# Side-chain swaps in a minibinder against 3-methylfumaryl-CoA hydratase

The target is 3-methylfumaryl-CoA hydratase from Alloalcanivorax marinus.

Target sequence: MPRLPVAVGDTLETRRFEADSVQLFLYNAAIWNPHRIHYDLPYTQQAEGHPQLLIDGPLQGDWLTQMVEEWLDGHGVLTAFAYSNRLAAYLGDVLTGAGQVTECDEQGATLSLTLNNQNDKTTTVATARVRFQARA

Starting binder sequence: MSRVAIRISGELDPDEAWQIAHQLMSASEANGGGSAVVIEFDEDGDQARLYAPGVLDLDDEDDRELLEELMASGLTVTVQPLDDDDDDLFF

Predicted starting complex, target first:
């Protein structure tokens, strides 16, 4: 639950994200993503040259929206979200999400968010806009 | 040149906007393109404004089918050939 009033520079609780093969399979089924780099290891290694199955860029975006929703804790809604993937992430990576308030007023806030892998390299950056409201 | 840069924009149901964003970003990632999306929700939450760039490979049948679906979706779709100098134009 965010502290009120919210201030520029406030940080979100960091969150660790990992996916196992079952979670990756279910995610790709849910979004109808058929690309073999997410489920076919021999293909991914031999044809595409990756060391492991890829964690979807969209999954990383979804993890960051999850952080925003958890931070809001029912006291607001997401009104805009933008993200960009910077670096490939692979099955077995541990991605640490972090965020801070970059703008705010009585009505809402802008958040800056990142995912960093276990080597402290940023895989995804995002910006979220939220509007505060009484809990439904 | 088989790869194209596309940009989609428009308003639609929020669930459809997320679904389309997921599909385009997945395809773009598979083609070595960046993944980026901007989604804005209206005040009532009934509509979302989606803006997303992407990279598709028109030699790939799945990417051709996705482009056809996007063209039929009612969204504005722009398509331009992608050359090597433009690989990182998406933010």
């Amino acid at each position: 639950m965010p502290r009120l009033p919210v201030a520029v520079g406030d940080t979100l609780e960091t969150r660790r994200f990992e996916a196992d093969s079952v979670q990756l399979f279910l995610y790709n089924a849910a979004i109808w993503n058929p690309h073999r780099i997410h489920y076919d290891l021999p293909y991914t290694q031999q044809a595409e040259g990756h060391p492991q199955l890829l964690i979807d860029g969209p999954l990383q975006g979804d993890w960051l929206t999850q952080m925003v929703e958890e931070w809001l804790d029912g006291h607001g809604v997401l009104t805009a979200f933008a993200y960009s993937n910077r670096l490939a992430a692979y099955l077995g990576d541990v991605l640490t999400g972090a965020g801070q308030v970059t703008e705010c007023d009585e009505q809402g806030a802008t958040l800056s968010l990142t995912l960093n892998n276990q080597n402290d390299k940023t895989t995804t950056v995002a910006t979220a806009r939220v509007r505060f409201q009484a809990r439904a | 040149m088989s790869r194209v840069a596309i940009r989609i924009s428009g308003e639609l149901d929020p669930d459809e906007a997320w679904q389309i964003a997921h599909q385009l970003m997945s395809a773009s990632e598979a083609n070595g393109g960046g993944s980026a999306v901007v989604i804005e929700f209206d005040e009532d939450g009934d509509q979302a404004r989606l803006y997303a760039p992407g990279v598709l490979d028109l030699d790939d049948e799945d990417d051709r089918e996705l482009l056809e679906e996007l063209m039929a979706s009612g969204l504005t779709v722009t398509v331009q050939p992608l050359d090597d100098d433009d690989d990182d134009l998406f933010f």

All structures and all changes in binding described here are computed predictions, and none has been checked by experiment.

1. The starting design is the first template, the best design so far against which a mutant is judged. This mutant carries A27L in the binder's first helix, where alanine grazes target H35, and E43K in a loop whose backbone hydrogen-bonds to target R131. The result is a large predicted loss, and the template stays. L27 only brushes target N33. K43 keeps the backbone bond but brings a positive charge toward the arginine, which may be unfavorable.

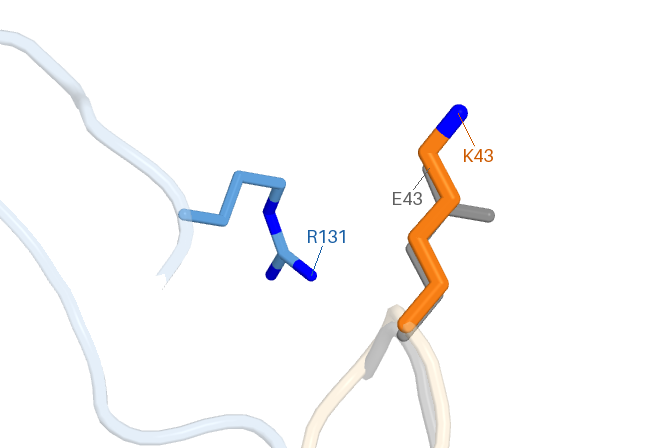
Swap E43K beside target R131, with the old side chain gray, the new one orange and target residues blue, as in all the close-ups. These views use one predicted model apiece and draw its polar contacts as dashes; the discussion ignores those that don't recur across predictions.

2. H22N changes a first-helix histidine that lies against target I31, P58 and D62 and hydrogen-bonds to that aspartate. E40L changes a glutamate of the binder's second strand that rests on target A80. The mutant is expected to be a much weaker binder and is dropped. It cannot be placed reliably on the target, so no contacts are available to show which swap is responsible.

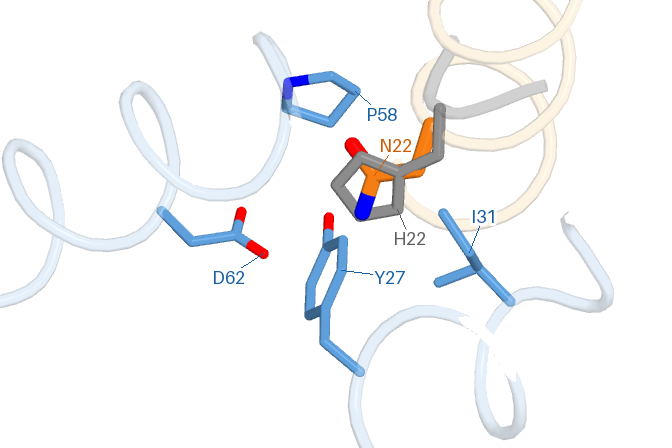
Swap H22N with target Y27, I31, P58 and D62.

3. M25Q, A27G and A30I all fall in the first helix, where M25 leans on target P58, A27 grazes target H35 and A30 sits against that same histidine. Predicted affinity is lower, so the template is unchanged. Q25 and I30 keep the old partners, G27 loses touch, and binder E29 now meets target D56. Glycine may loosen the helix, and the approach of two acids may also cost something.

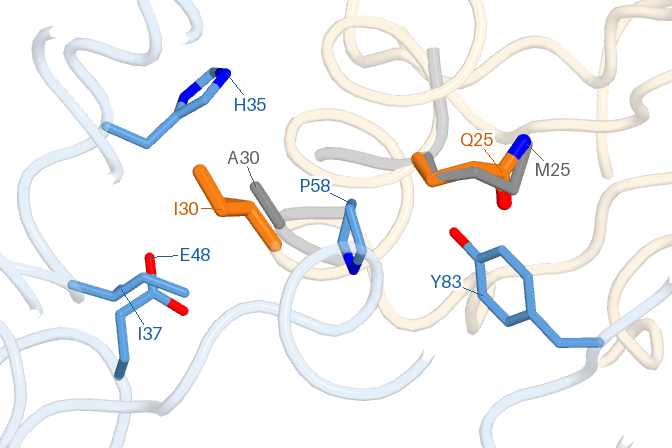
Swaps A30I and M25Q near target H35, I37, P58 and Y83.

4. I39W and E40R alter neighbors in the second strand: I39 pairs its backbone with target F81, and E40 contacts target A80. Together they are predicted to be strongly deleterious, and neither is kept. The model finds no dependable binding arrangement. A bulky ring or a reversed charge could disturb the strand pairing, although the two cannot be separated here.

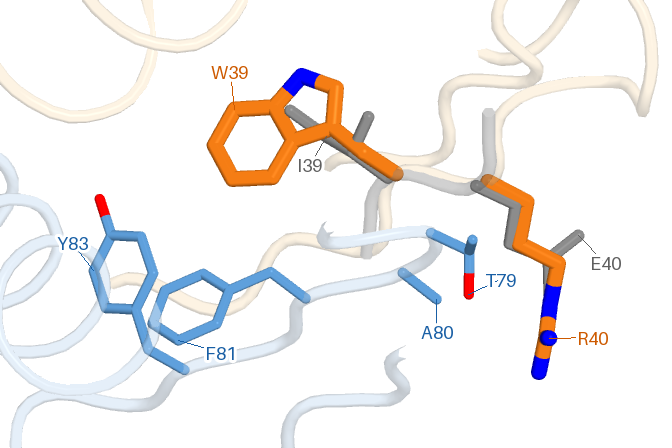
Swaps I39W and E40R beside target T79, A80, F81 and Y83.

5. H22E replaces the histidine bonded to target D62. It comes with F41I in the second strand, where phenylalanine covers target L78 and T79 and pairs with the T79 backbone. The combination is expected to hurt and is set aside. E22 still reaches target I31 and P58, but puts an acid next to target D62, a likely repulsion. I41 keeps its contacts with T79 but misses L78, and binder E43 loses its bond to target R131.

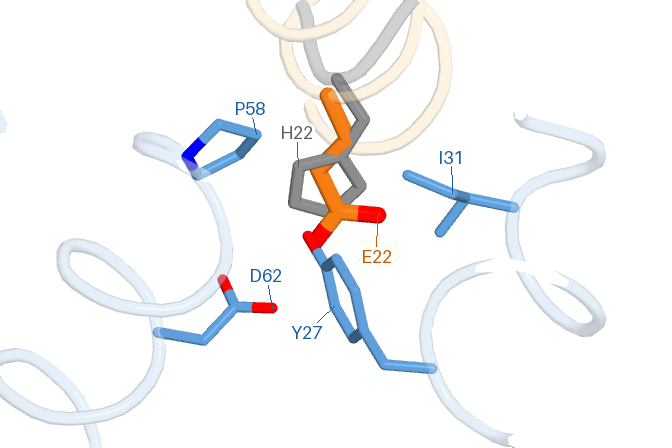
Swap H22E with target Y27, I31, P58 and D62.

6. This mutant combines S26T, E40Q and F91N. In the template, S26 of the first helix hydrogen-bonds to target N33, E40 lies on target A80, and the C-terminal F91 has no lasting partner. Predicted affinity is much lower, and the template stands. T26 touches N33 without the hydrogen bond, Q40 still meets A80, N91 stays free, and binder H22 slips off target I31. Threonine's extra methyl group may keep its hydroxyl from sitting where serine's does.

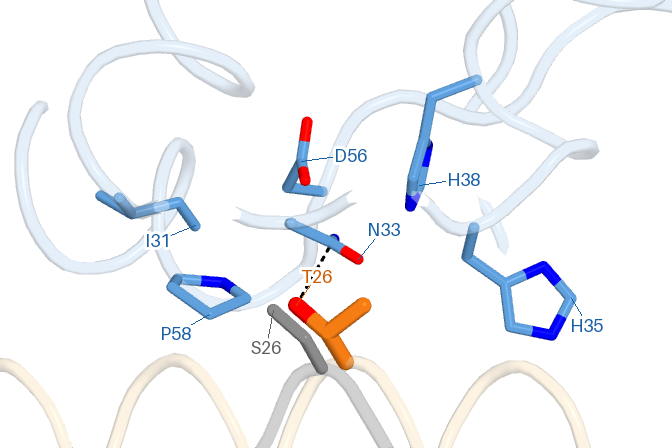
Swap S26T among target I31, N33, H35, H38, D56 and P58.

7. W18F, S26A and S35G each shrink a side chain. W18, in the first helix, rests on target F81, S26 bonds to target N33, and the loop residue S35 holds target N85 through both backbone and side chain. The outcome is a predicted loss, and the mutant is discarded. F18 no longer reaches the target, A26 has no hydroxyl to offer N33, and G35 retains only the backbone bond. Binder E29 moves against target D56, and binder E43 releases target R131. The missing ring contact and serine 26 bond are plausible causes.

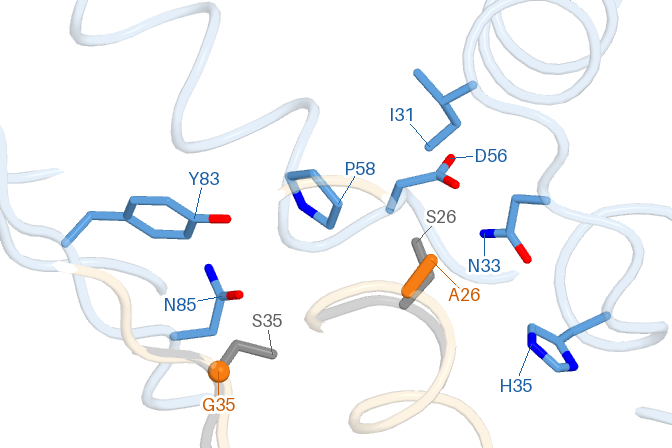
Swaps S26A and S35G near target N33, D56, P58, Y83 and N85.

8. W18M and F41L replace the aromatic residues lying on target F81 and on target L78 and T79, respectively. D63N changes a second-helix residue in faint contact with target H35. The mutant is expected to bind far more weakly, leaving the template in place. Its position on the target is uncertain, but losing both rings may remove too much nonpolar contact.

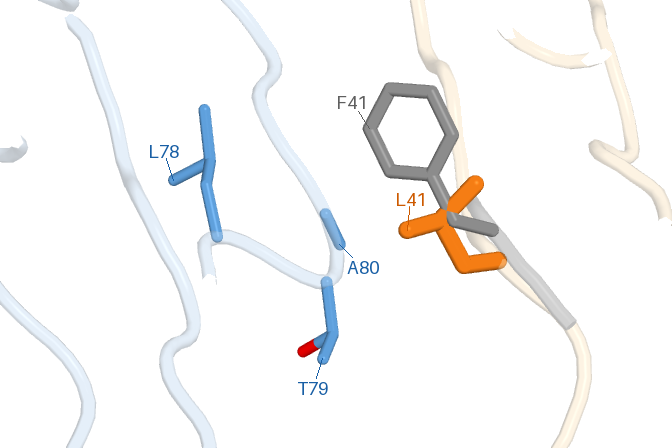
Swap F41L beside target L78, T79 and A80.

9. Q23R, G34P, L50I and M71R are spread over the first helix, a loop, the third strand and the second helix. Only Q23 meets the target, grazing its I31. The set is predicted to be neutral and is not adopted. R23 grazes I31 in turn and the others remain out of contact, which probably explains the tolerance.

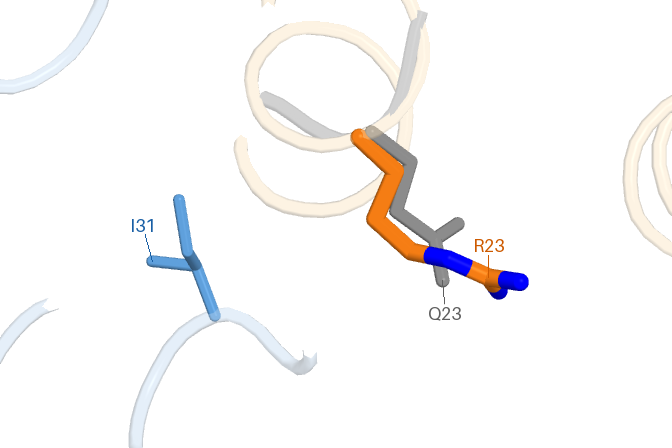
Swap Q23R next to target I31.

10. H22N and S35G return, now together and with I6V in the first strand. H22 contacts target I31, P58 and D62, S35 bonds to target N85, and I6 has no target partner. This gives a predicted gain, and the mutant becomes the template. N22 keeps only P58, G35 keeps the backbone bond to N85, and V6 makes no contact. Binder F91 settles on target S84, while binder E43 loses its bond to target R131. These contacts do not readily explain the gain, but it suggests that mutants 2 and 7 suffered from their other swaps.

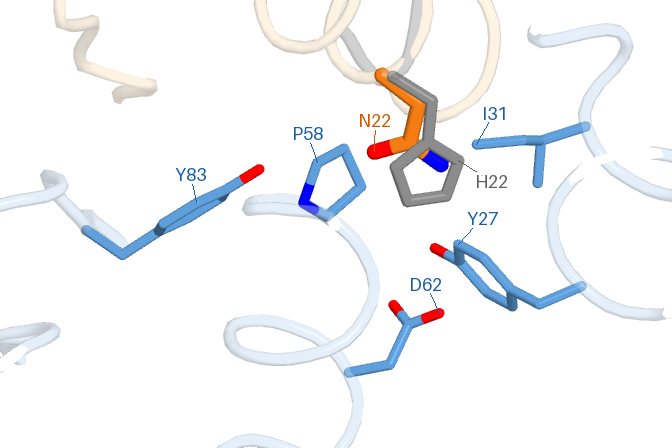
Swap H22N with target Y27, I31, P58, D62 and Y83.

11. The swaps are A27V, E29Q, E43D and, in the binder's second helix, D62F. Beforehand, E29 of the first helix hydrogen-bonds to target N85 and the target G57 backbone. Binder A27, E43 and D62 only skim target H35, R131 and P34, respectively. The mutant is expected to be a stronger binder and takes over as template. V27 nestles against target N33 and H35. Q29 lies along target L54 and D56 and bonds to the backbone of target I55 and G57, where a neutral amide probably suits better than an acid. D43 forms a salt bridge and a backbone bond with target R131, and F62 covers target W32 and P34. Binder N22 also gains bonds to target Y27 and D62, and binder Q23 meets target I31, while contacts with target Y83, S84 and N85 are shed. No single swap can be credited.

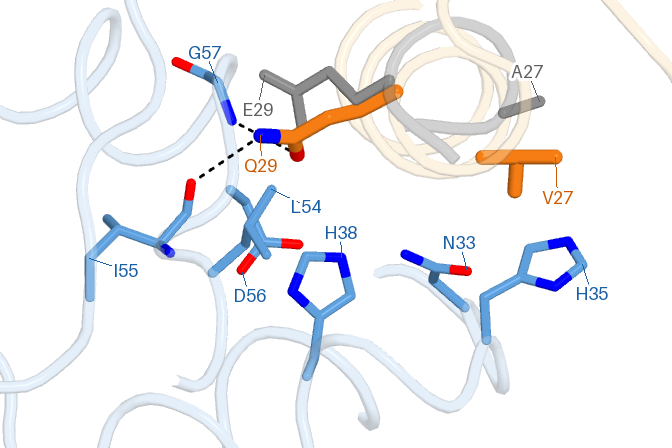
Swaps E29Q and A27V among target N33, H35, L54, I55, D56 and G57.

12. G35P changes the loop glycine, now only lightly touching target Y83 and S84, and F62E changes the ring lying over target W32 and P34. A large loss is predicted, so both are rejected. No trustworthy complex emerges. A charge probably suits that nonpolar patch poorly, and proline may also constrain the loop leading into the paired strand.

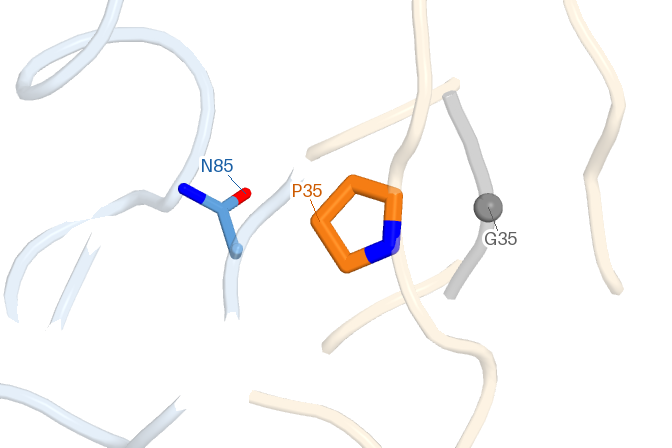
Swap G35P near target N85, with the mutant laid onto the template's pose.

13. V27W, F41L, D43Y and F62V are made together. V27 contacts target N33 and H35, F41 covers target L78 and T79, D43 pairs with target R131, and F62 lies on target W32 and P34. They are expected to hurt badly, and the template is retained. W27 shifts to target P34 and H35, L41 keeps only its backbone bond, and Y43 and V62 lose the target. Binder S26 leaves target D56, and binder D63 loses a bond to target H35. The damage is probably shared among several sites.

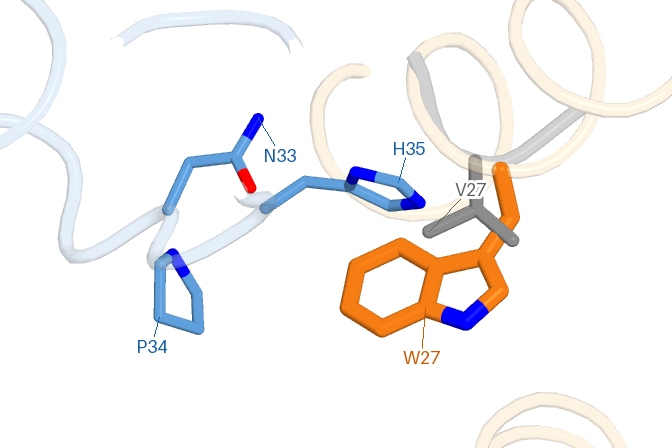
Swap V27W with target N33, P34 and H35, with the old binder laid onto the new pose.

14. V38I and I39M lie in the second strand, where V38 touches target A82 and I39 pairs with the target F81 backbone. D60L changes a loop residue that skims target H35. Predicted affinity is about the same, so the template remains. Both strand contacts persist, L60 loses touch, and binder G35 regains its backbone bond to target N85. Pairing through the backbone seems to tolerate modest nonpolar replacements.

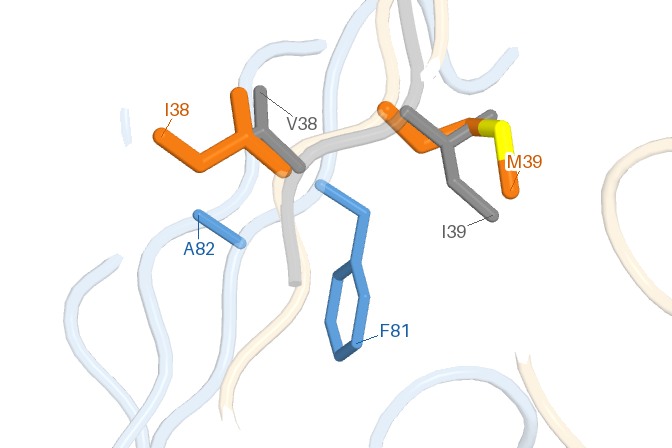
Swaps I39M and V38I beside target F81 and A82.

15. The next mutant carries Q23A, S26A, A36F and I39E. Q23 touches target I31 and bonds to the target W32 backbone, while S26 now bonds to target N33, H38 and D56 and lies against target P58. The loop residue A36 skims target Y83 and S84, and I39 pairs with target F81. The set is predicted to be severely deleterious and is abandoned. No binding mode can be assigned with confidence. Stripping polar groups from the helix is a likely cost, as is charging a nonpolar strand position.

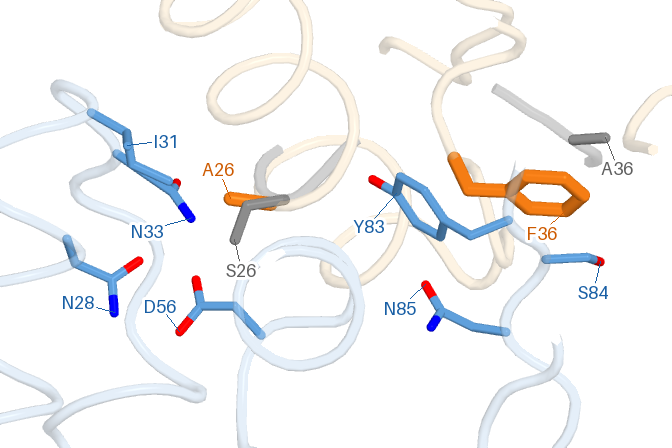
Swaps S26A and A36F near target N33, D56, Y83 and S84, with the mutant laid onto the template's pose.

16. S2R alters an N-terminal residue with no target partner, and A36E alters the alanine that skims target Y83 and S84. The pair is expected to help and forms the new template. R2 stays unengaged, E36 reaches target A82, and binder S26 gives up its bond to target H38. The longer side chain at 36 may extend the contact along the target strand, though an indirect effect of R2 cannot be excluded.

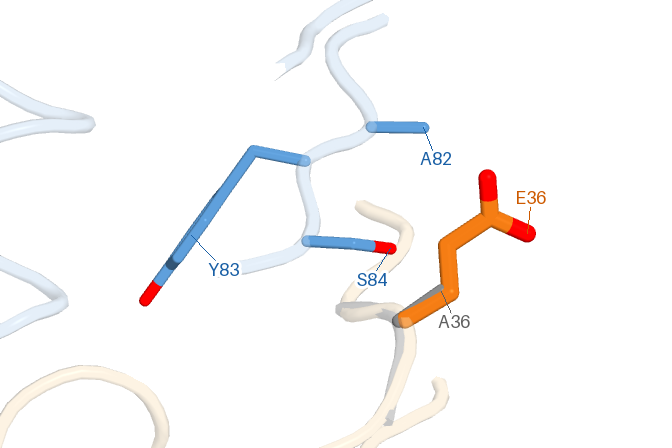
Swap A36E beside target A82, Y83 and S84.

17. A30V enlarges the alanine against target H35, and F41L replaces the ring over target L78 and T79. The mutant is expected to be a weaker binder and is not taken further. V30 adds contact with target I37, but L41 fails to reach L78, and binder D43 loses its backbone bond to target R131. The resemblance to mutant 5 suggests that phenylalanine secures this end of the strand, although V30 may contribute to the loss.

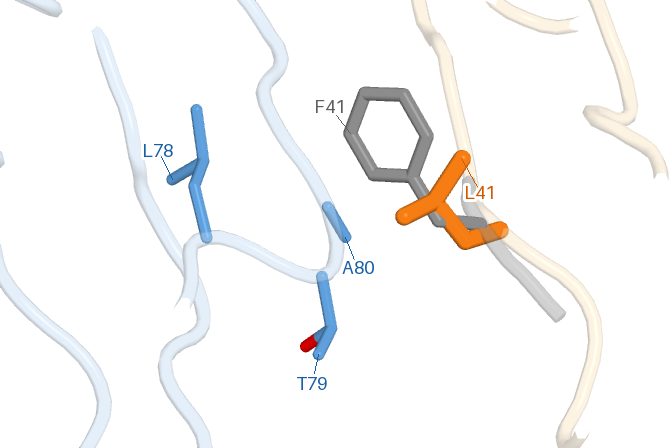
Swap F41L with target L78, T79 and A80.

18. Q19E changes a first-helix glutamine bonded to the backbone of target A30, and D60N changes the aspartate at the edge of target H35. The predicted effect is neutral, and the template is kept. E19 loses contact, while N60 still skims the histidine. The glutamine's bond therefore seems to contribute little.

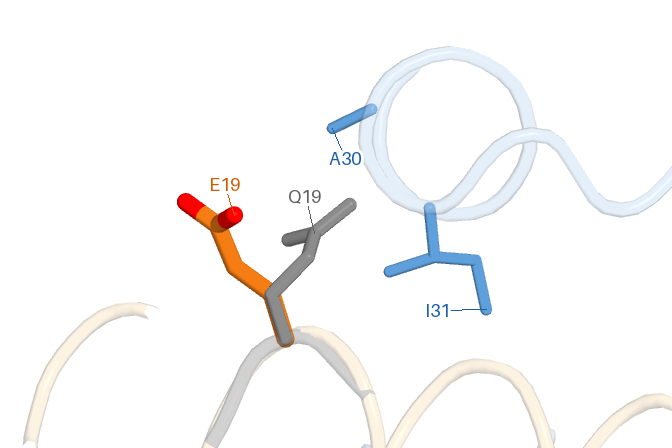
Swap Q19E near target A30 and I31.

19. M25A, S26N, F41V and D60Y are combined. M25 and S26 both lie on target P58, S26 bonds to target N33 and D56, F41 covers target L78 and T79, and D60 skims target H35. Predicted affinity is far lower, and the template holds. A25 still touches P58, N26 keeps N33 and P58 but loses D56, V41 retains only its backbone bond, and Y60 makes no contact. Binder G35 gains bonds to target N85, but binder Q19 and N22 lose their hydrogen bonds. The larger residue at 26 may displace the helix while the smaller one at 41 weakens the strand's hold.

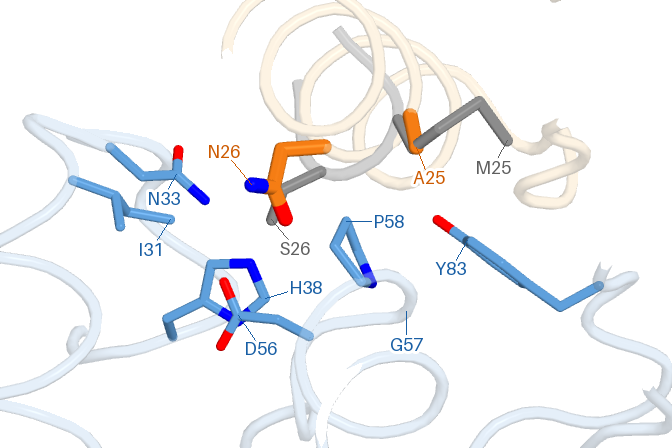
Swaps S26N and M25A near target N33, D56, P58 and Y83.

The best design overall is mutant 16, which carries S2R, I6V, H22N, A27V, E29Q, S35G, A36E, E43D and D62F. Its interface is modelled with confidence, and its predicted affinity is far higher than that of the starting design.

Final binder sequence: MRRVAVRISGELDPDEAWQIANQLMSVSQANGGGGEVVIEFDDDGDQARLYAPGVLDLDDEFDRELLEELMASGLTVTVQPLDDDDDDLFF

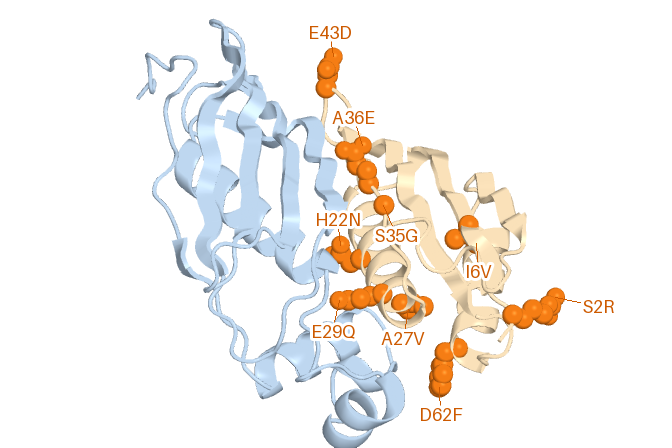
The whole final complex, with the target pale blue, the binder pale orange and the side chains that differ from the start as orange spheres.

The predictions favor a binder that holds this target with both a strand and a helix. Because swaps were always made in groups, the preferences at single positions are inferences. On the strand, binder V37, I39 and F41 pair with the backbone of target Y83, F81 and T79. Nonpolar residues of moderate size suit positions 38 and 39, phenylalanine at 41 reaches target L78, and tryptophan at 18 covers target F81 from the helix. E36 against target A82 and an acidic D43 near target R131 flank this segment.

On the helix, the predictions favor compact polar groups: N22 for target Y27 and D62, S26 for target N33 and D56, and a neutral Q29 for the backbone of target I55 and G57. Nonpolar contact comes from M25 on target P58, the small V27 and A30 against target H35, and the second helix's F62 on target P34.

Every mutant that replaces W18, M25, S26, A30, E40 or F41 shows a predicted loss, although the contacts do not explain the case of E40. Other changes to avoid are an acid at 22 facing target D62, a lysine at 43 facing target R131, large side chains at 27, tryptophan or glutamate at 39, and loss of the ring at 62.